Substitutions in a nanobody against a Sphingomonas DUF6894 family protein

Target, the DUF6894 family protein: MPRFFLHIDDGTQRIEDEEGSDLPDLAAAREEALSAARQLWAAAILRQQDIGSRRFVIAGGDASVVEMVEMDDALPRSLLDRLKTRTRT

Starting nanobody: EVQLVESGGGLVQPGGSLRLSCAASGFTFSRNAMAWYRQAPGKGRELVAGIYRSGSTKYADSVKGRFTISRDNAKNTLYLQMNSLRPEDTAVYYCAAILGSYGFDEDLIVYWGQGTLVTVSS

Predicted structure:
């Protein structure tokens, strides 16, 4: 089973996933990153904290980046649409 | 509903021992790093010990050699064995679940317990 590392990039540095996860494929790694992003969103909302410019950087065992997952990818479409409408002006 | 419920706190004399437990429910315990934090009266909350999914551990310098963190994934339970307790260990101790294996920064904590009080006094 291949190993994926789900690093967090916060705009100034990369917060390294120190152990990685053994996952069957990239689709599973993307779903794991989306699950982690949902946990971060929930925690930030409850604590009234800003997520900032964080995103997940999925890397393989050879350290090559194979995909990026934005925090917004984990949000419901309807919420994203409402936020865009409010900030457009 | 996610719950982290600490137990095992109490009053103990200096040099004594306590074992804290944290029962977890409502999430996949084995997929999180876990930690104990503590907050003494009038002070900020600080990391005591952390444990990754692999079993790798980290300890605050002030507790190394005296405290042991462990986890039982089959029982969804986190433990802290506290030996050679000192008055400065007096605090509310909190169980925390942390995202992935990114270290033990409070910003990455996704669930907190309510805390259990440990008082070390004569």
């Amino acid at each position: 089973m291949p190993r994926f590392f789900l690093h967090i990039d916060d705009g100034t540095q990369r917060i390294e996933d120190e152990e990685g996860s053994d996952l069957p494929d990239l689709a599973a790694a993307r779903e794991e990153a989306l699950s982690a992003a949902r946990q971060l969103w929930a925690a930030a909302i409850l604590r009234q904290q800003d997520i900032g410019s964080r995103r997940f950087v999925i890397a393989g065992g050879d350290a090559s980046v194979v995909e990026m997952v934005e925090m917004d990818d984990a949000l419901p479409r309807s919420l994203l649409d409402r936020l865009k409408t409010r900030t457009r002006t | 509903e996610v719950q982290l419920v600490e137990s095992g706190g109490g009053l103990v004399q200096p040099g004594g021992s306590l074992r804290l437990s944290c029962a977890a429910s409502g999430f996949t315990f084995s997929r999180n790093a876990m930690a104990w934090y503590r907050q003494a009266p009038g002070k900020g909350r600080e990391l005591v010990a952390g444990i990754y999914r692999s079993g790798s551990t980290k300890y605050a310098d002030s507790v190394k050699g005296r405290f042991t963190i462990s986890r039982d994934n089959a029982k969804n339970t986190l433990y802290l064995q506290m030996n050679s307790l000192r008055p400065e260990d007096t605090a509310v101790y909190y169980c925390a679940a942390i995202l992935g294996s990114y270290g033990f920064d409070e910003d990455l904590i996704v669930y907190w317990g309510q805390g259990t009080l440990v008082t070390v006094s004569s």

The target site combines an acidic loop (Glu16 to Glu19), nearby hydrophobic residues (Leu6, Ile8, Ile15) and a helical face (Ala36, Gln39, Leu40, Arg47). The binder's CDR2 meets the loop, while CDR3 reaches all three. Numbering is sequential along each chain.

All structures and binding effects here are computed, not measured. Each variant alters the template, the best binder so far, which is initially the starting nanobody.

Problem. Binder Ser56 grazes target Glu19, Tyr111 grazes the helix, and Ile109's backbone hydrogen-bonds to target Arg47. Do asparagine, tyrosine and serine in place of Ser56, Ile109 and Tyr111, respectively, reduce binding?

Solution. Yes, predicted binding falls. No reliable pose emerges, so the cause is unclear.

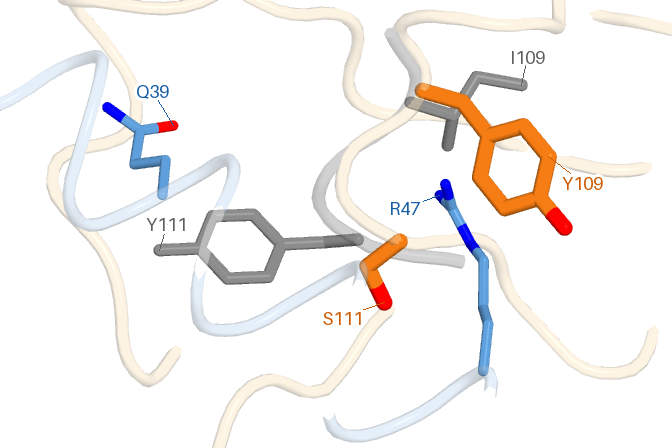
Tyrosine and serine in place of Ile109 and Tyr111 (old side chains gray, new orange), with target Gln39 and Arg47 in blue. Each close-up shows one of several predicted models, with close polar atoms joined by dashes; only those that persist from model to model count as bonds in the text.

Problem. Beside Ile109 and its bond to target Arg47, binder Val110 rests against target Gln39. With alanine in place of Ile109 and leucine in place of Val110, how does binding compare?

Solution. This variant is predicted to bind better and becomes the template. Both contacts persist. A backbone bond needs no large side chain, and leucine may fit the helix better.

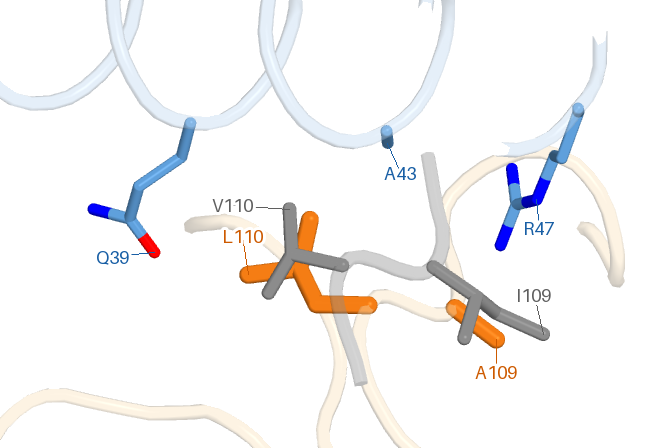
Alanine and leucine in place of Ile109 and Val110, with target Gln39, Ala43 and Arg47.

Problem. Binder Gly100 has no steady partner, and Ala109's backbone bonds to target Arg47. Imagine leucine in place of Gly100 and valine in place of Ala109. How would affinity compare?

Solution. Predicted affinity is lower. Leucine reaches target Leu6 and valine keeps the backbone bond, but binder Lys58 loses its salt bridge to target Glu18, which may contribute.

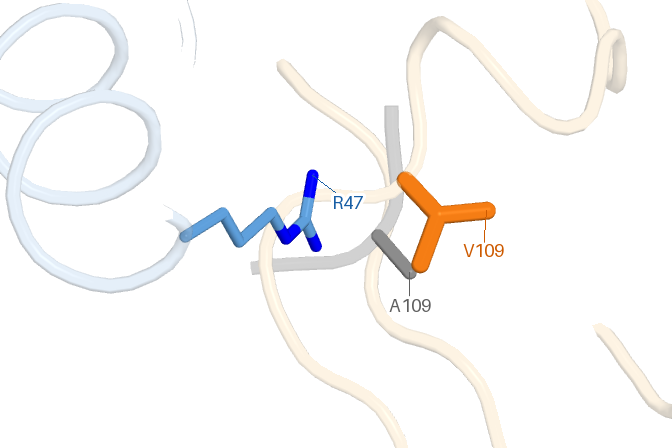
Valine in place of Ala109, with target Arg47.

Problem. Binder Tyr102 hydrogen-bonds to target Leu6's backbone and lies against Leu6, Ile8 and Ile15 through Asp17. Binder Gly103 grazes target Glu18. How would binding shift with histidine in place of Tyr102 and serine in place of Gly103?

Solution. It is expected to weaken. Histidine keeps the hydrogen bond but packs against only target Ile8 and Asp17, and serine merely skims the loop. Thinner packing may be responsible.

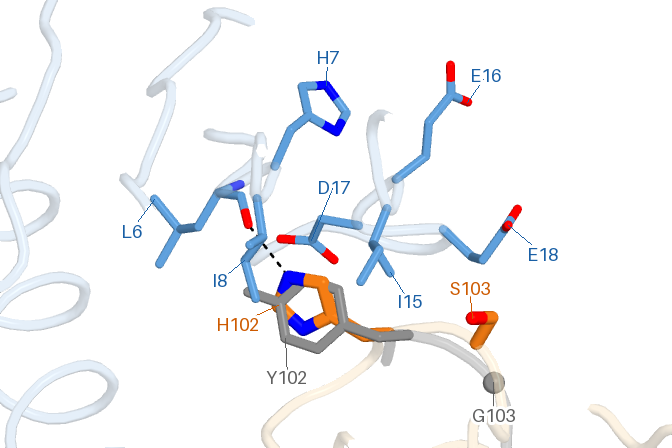
Histidine and serine in place of Tyr102 and Gly103, with target Leu6, Ile8 and Ile15 through Glu18.

Problem. Binder Asp105 has no steady partner. Rate histidine in place of Asp105, together with histidine and serine in place of the loop-facing Tyr102 and Gly103.

Solution. Harmful, by prediction. His105 meets target Ile15 and Ser103 pairs backbones with target Glu16, but His102 again covers less than tyrosine, perhaps outweighing those gains.

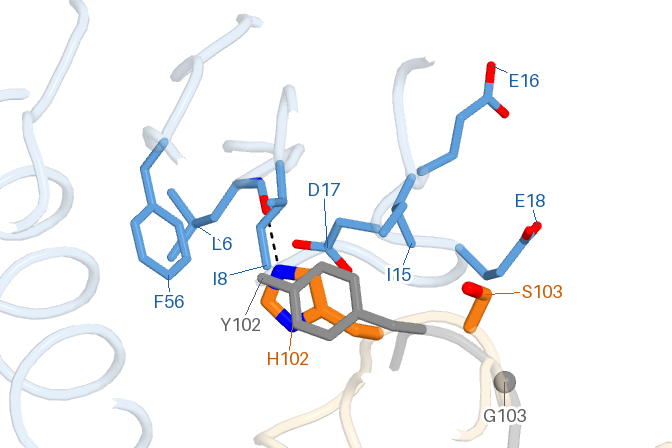
Histidine and serine in place of Tyr102 and Gly103, with target Ile8, Glu16 and Asp17.

Problem. With Tyr102 retained, do serine in place of the lightly engaged Gly103 and histidine in place of the unpartnered Asp105 reduce binding?

Solution. Yes, modelled binding drops. Serine rests against target Glu18 and histidine brushes target Ile15, contacts that do not explain the decline.

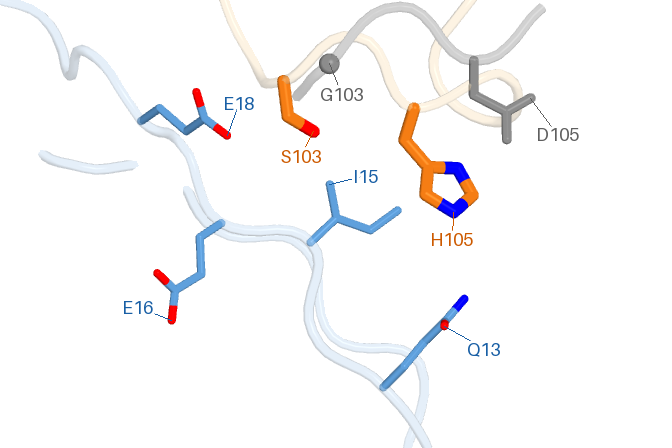
Serine and histidine in place of Gly103 and Asp105, with target Ile15 and Glu18.

Problem. Binder Gly103 lies near target Glu18, and Ala109 bonds to target Arg47. With serine in place of Gly103 and valine in place of Ala109, how does binding compare?

Solution. It is predicted to be worse. Valine keeps the bond and serine skims the loop, but binder Ser101 loses its backbone pairing with target Glu18, suggesting that CDR3 shifts.

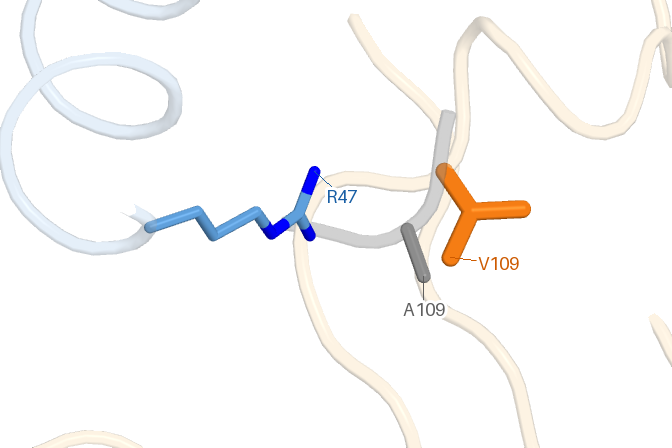
Valine in place of Ala109, with target Arg47.

Problem. Binder Ser54 hydrogen-bonds to target Glu19, Leu99 nestles against target Ala36 and Leu40, and Asp107's backbone bonds to target Arg47. Imagine asparagine, aspartate and leucine in place of Ser54, Leu99 and Asp107. How would affinity compare?

Solution. Computed affinity is far lower, with no dependable pose. Burying aspartate against a hydrophobic patch is a plausible cause, though it is not tested alone.

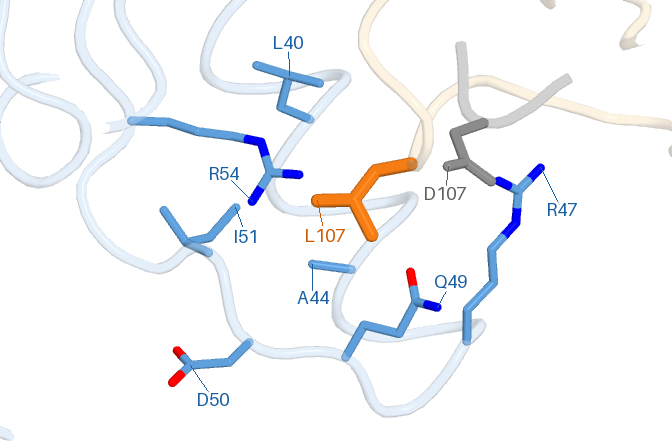
Leucine in place of Asp107, with target Leu40, Arg47 and Arg54.

Problem. Binder Tyr52 lies across target Glu18 and Glu19, hydrogen-bonding to the first, while Ser54 bonds to the second. How would binding shift with glutamate in place of Tyr52 and isoleucine in place of Ser54?

Solution. It is predicted to weaken. Both new residues sit by target Glu19, where glutamate probably suffers repulsion and isoleucine's side chain cannot hydrogen-bond.

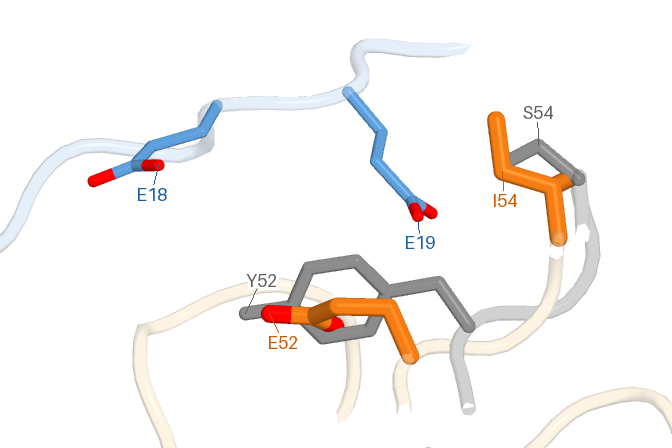
Glutamate and isoleucine in place of Tyr52 and Ser54, with target Glu18 and Glu19.

Problem. Rate histidines in place of Tyr52, which bonds to target Glu18, and Gly103, which grazes it.

Solution. Harmful, as modelled. Both histidines bond to Glu18, His103 through its backbone. However, that glutamate loses ring packing and its salt bridge with binder Lys58, possibly a net cost.

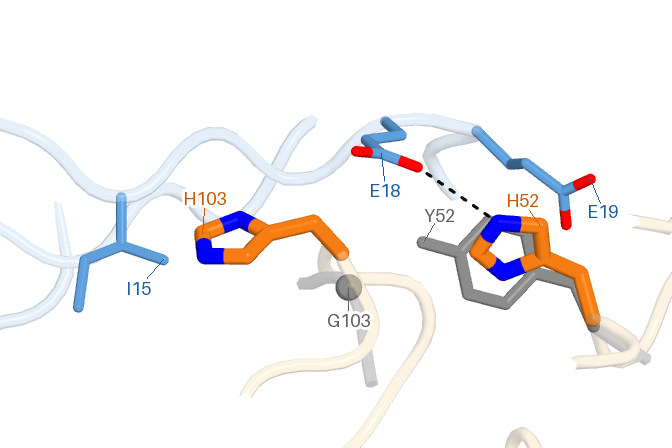
Histidines in place of Tyr52 and Gly103, with target Ile15, Glu18 and Glu19.

Problem. Binder Leu99 contacts target Ala36 and Leu40, and Tyr102 bonds to target Leu6. Do valine in place of Leu99 and phenylalanine in place of Tyr102 reduce binding?

Solution. No, predicted binding roughly holds, and the template stays. Valine still meets the helix. Phenylalanine, lacking the hydroxyl, loses the bond and settles against target Leu6, Glu32, Ala36 and Phe56, which may compensate.

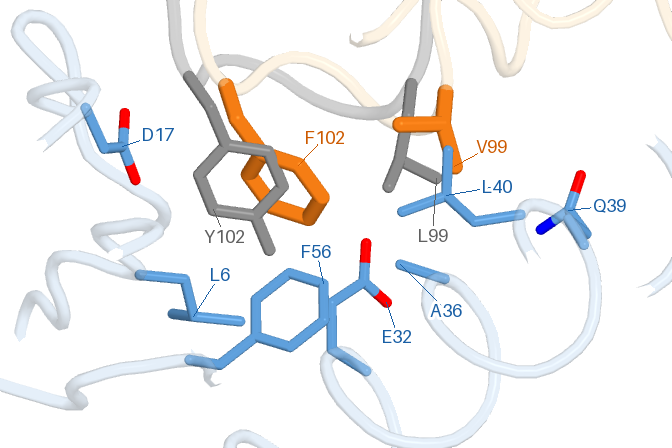
Valine and phenylalanine in place of Leu99 and Tyr102, with the old binder overlaid on the new pose beside target Leu6, Ala36, Leu40 and Phe56.

Problem. Binder Tyr52 covers target Glu18 and Glu19, and Ala109 bonds to target Arg47. With arginine in place of Tyr52 and tryptophan in place of Ala109, how does binding compare?

Solution. It is predicted to be far worse, and the pose is uncertain. Although arginine complements the loop's charge, either large side chain may fit poorly.

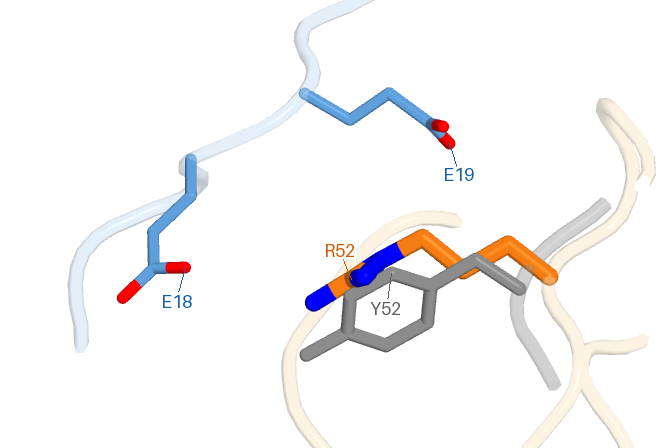
Arginine in place of Tyr52, with target Glu18 and Glu19.

Problem. Binder Tyr102 spans target Leu6, Ile8 and the loop, while Asp105 lacks a partner. Imagine only histidines in place of Tyr102 and Asp105. How would affinity compare?

Solution. Predicted affinity is far higher, making this the template. His102 keeps the bond to target Leu6 and covers target Ile8 and Ile15 through Asp17, while His105 meets Ile15. Removing a negative charge near an acidic surface may help. The earlier, weaker variant with both histidines differs only by Ser103, so serine is costly in that setting.

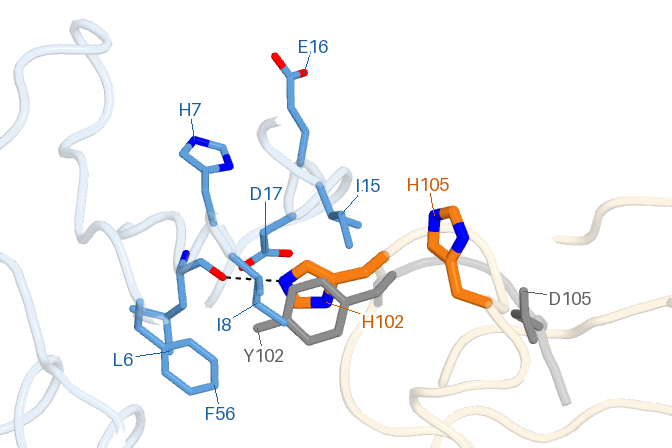
Histidines in place of Tyr102 and Asp105, with target Leu6, Ile8 and Ile15 through Asp17.

Problem. Binder Tyr52 bonds to target Glu18. Leu110 contacts target Gln39 and Arg47, and binder Tyr111 brushes the latter. How would binding shift with arginine, serine and glutamate in place of Tyr52, Leu110 and Tyr111?

Solution. It is expected to weaken sharply. No trustworthy pose results, but packing may suffer at both loop and helix.

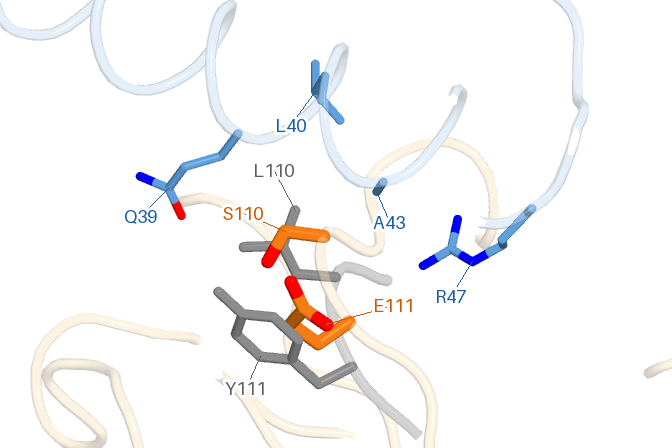
Serine and glutamate in place of Leu110 and Tyr111, with target Gln39, Leu40 and Arg47.

Problem. Binder Gly100 lacks a partner, Gly103 grazes target Glu18, and Leu108 contacts target Ile8 and Leu40. Rate leucine, serine and valine in place of Gly100, Gly103 and Leu108.

Solution. Beneficial, by prediction, and all three enter the template. Ser103 pairs backbones with target Glu16 and bonds to target Glu18, Val108 meets target Ile15, and Leu100 makes only glancing contacts. Since Leu100 and Ser103 also occur in weaker variants, their value probably depends on their neighbors. Binder Lys58 loses its salt bridge, which is apparently dispensable here.

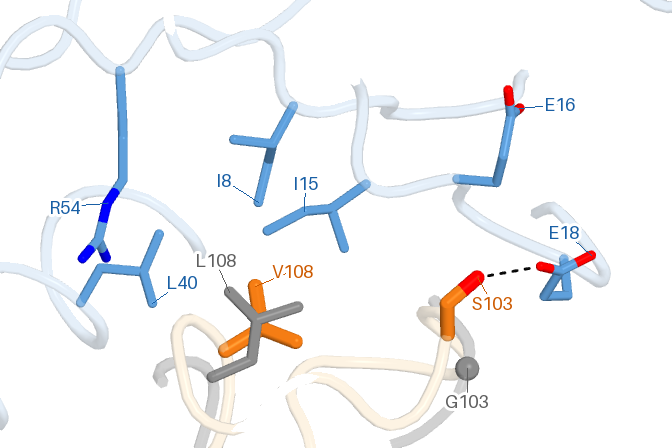
Serine and valine in place of Gly103 and Leu108, with target Ile8, Ile15, Glu16 and Glu18.

Problem. Binder Tyr52 rests on target Glu18 and Glu19, and Ser54 bonds to the latter. Do phenylalanine in place of Tyr52 and aspartate in place of Ser54 reduce binding?

Solution. Yes, computed binding declines. Phenylalanine preserves the packing, but aspartate brings negative charge beside target Glu19, making repulsion the likelier cause.

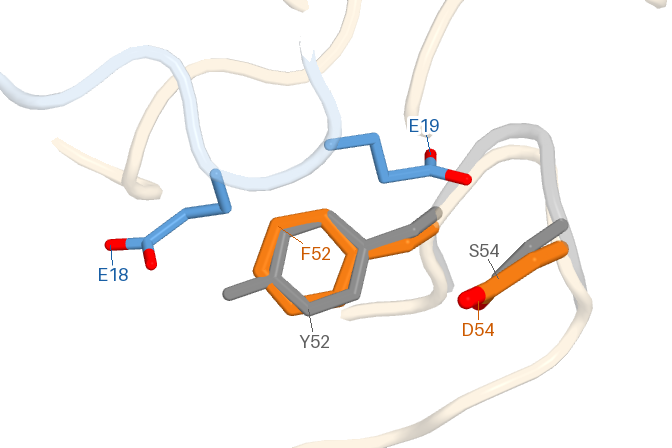
Phenylalanine and aspartate in place of Tyr52 and Ser54, with target Glu18 and Glu19.

The best design carries Leu100, His102, Ser103, His105, Val108, Ala109 and Leu110. It has a confidently modelled interface and is predicted to bind far better than the starting nanobody.

Final sequence: EVQLVESGGGLVQPGGSLRLSCAASGFTFSRNAMAWYRQAPGKGRELVAGIYRSGSTKYADSVKGRFTISRDNAKNTLYLQMNSLRPEDTAVYYCAAILLSHSFHEDVALYWGQGTLVTVSS

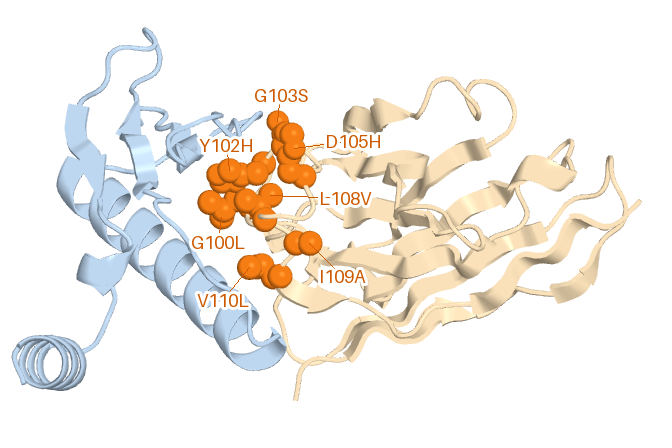
The final complex, with the target pale blue, the binder pale orange and substituted side chains as orange spheres.

Along the target's acidic loop, the predictions favor a binder with tyrosine at 52, a small neutral hydrogen-bond donor at 54, and Arg53 and Ser101 supplying further bonds. They favor histidines together at 102 and 105, the first anchored to target Leu6's backbone and both against target Ile15. Serine at 103 appears in an improvement only alongside Leu100 and Val108.

At the target's helix, they favor aliphatic side chains at binder positions 99 and 110, with alanine at 109. Binder Asp107 adds a salt bridge to target Arg54. Variants with acids at 52, 54 or 99, arginine at 52, or large aromatics at 109 all fare worse in prediction, though none of these substitutions is tested alone.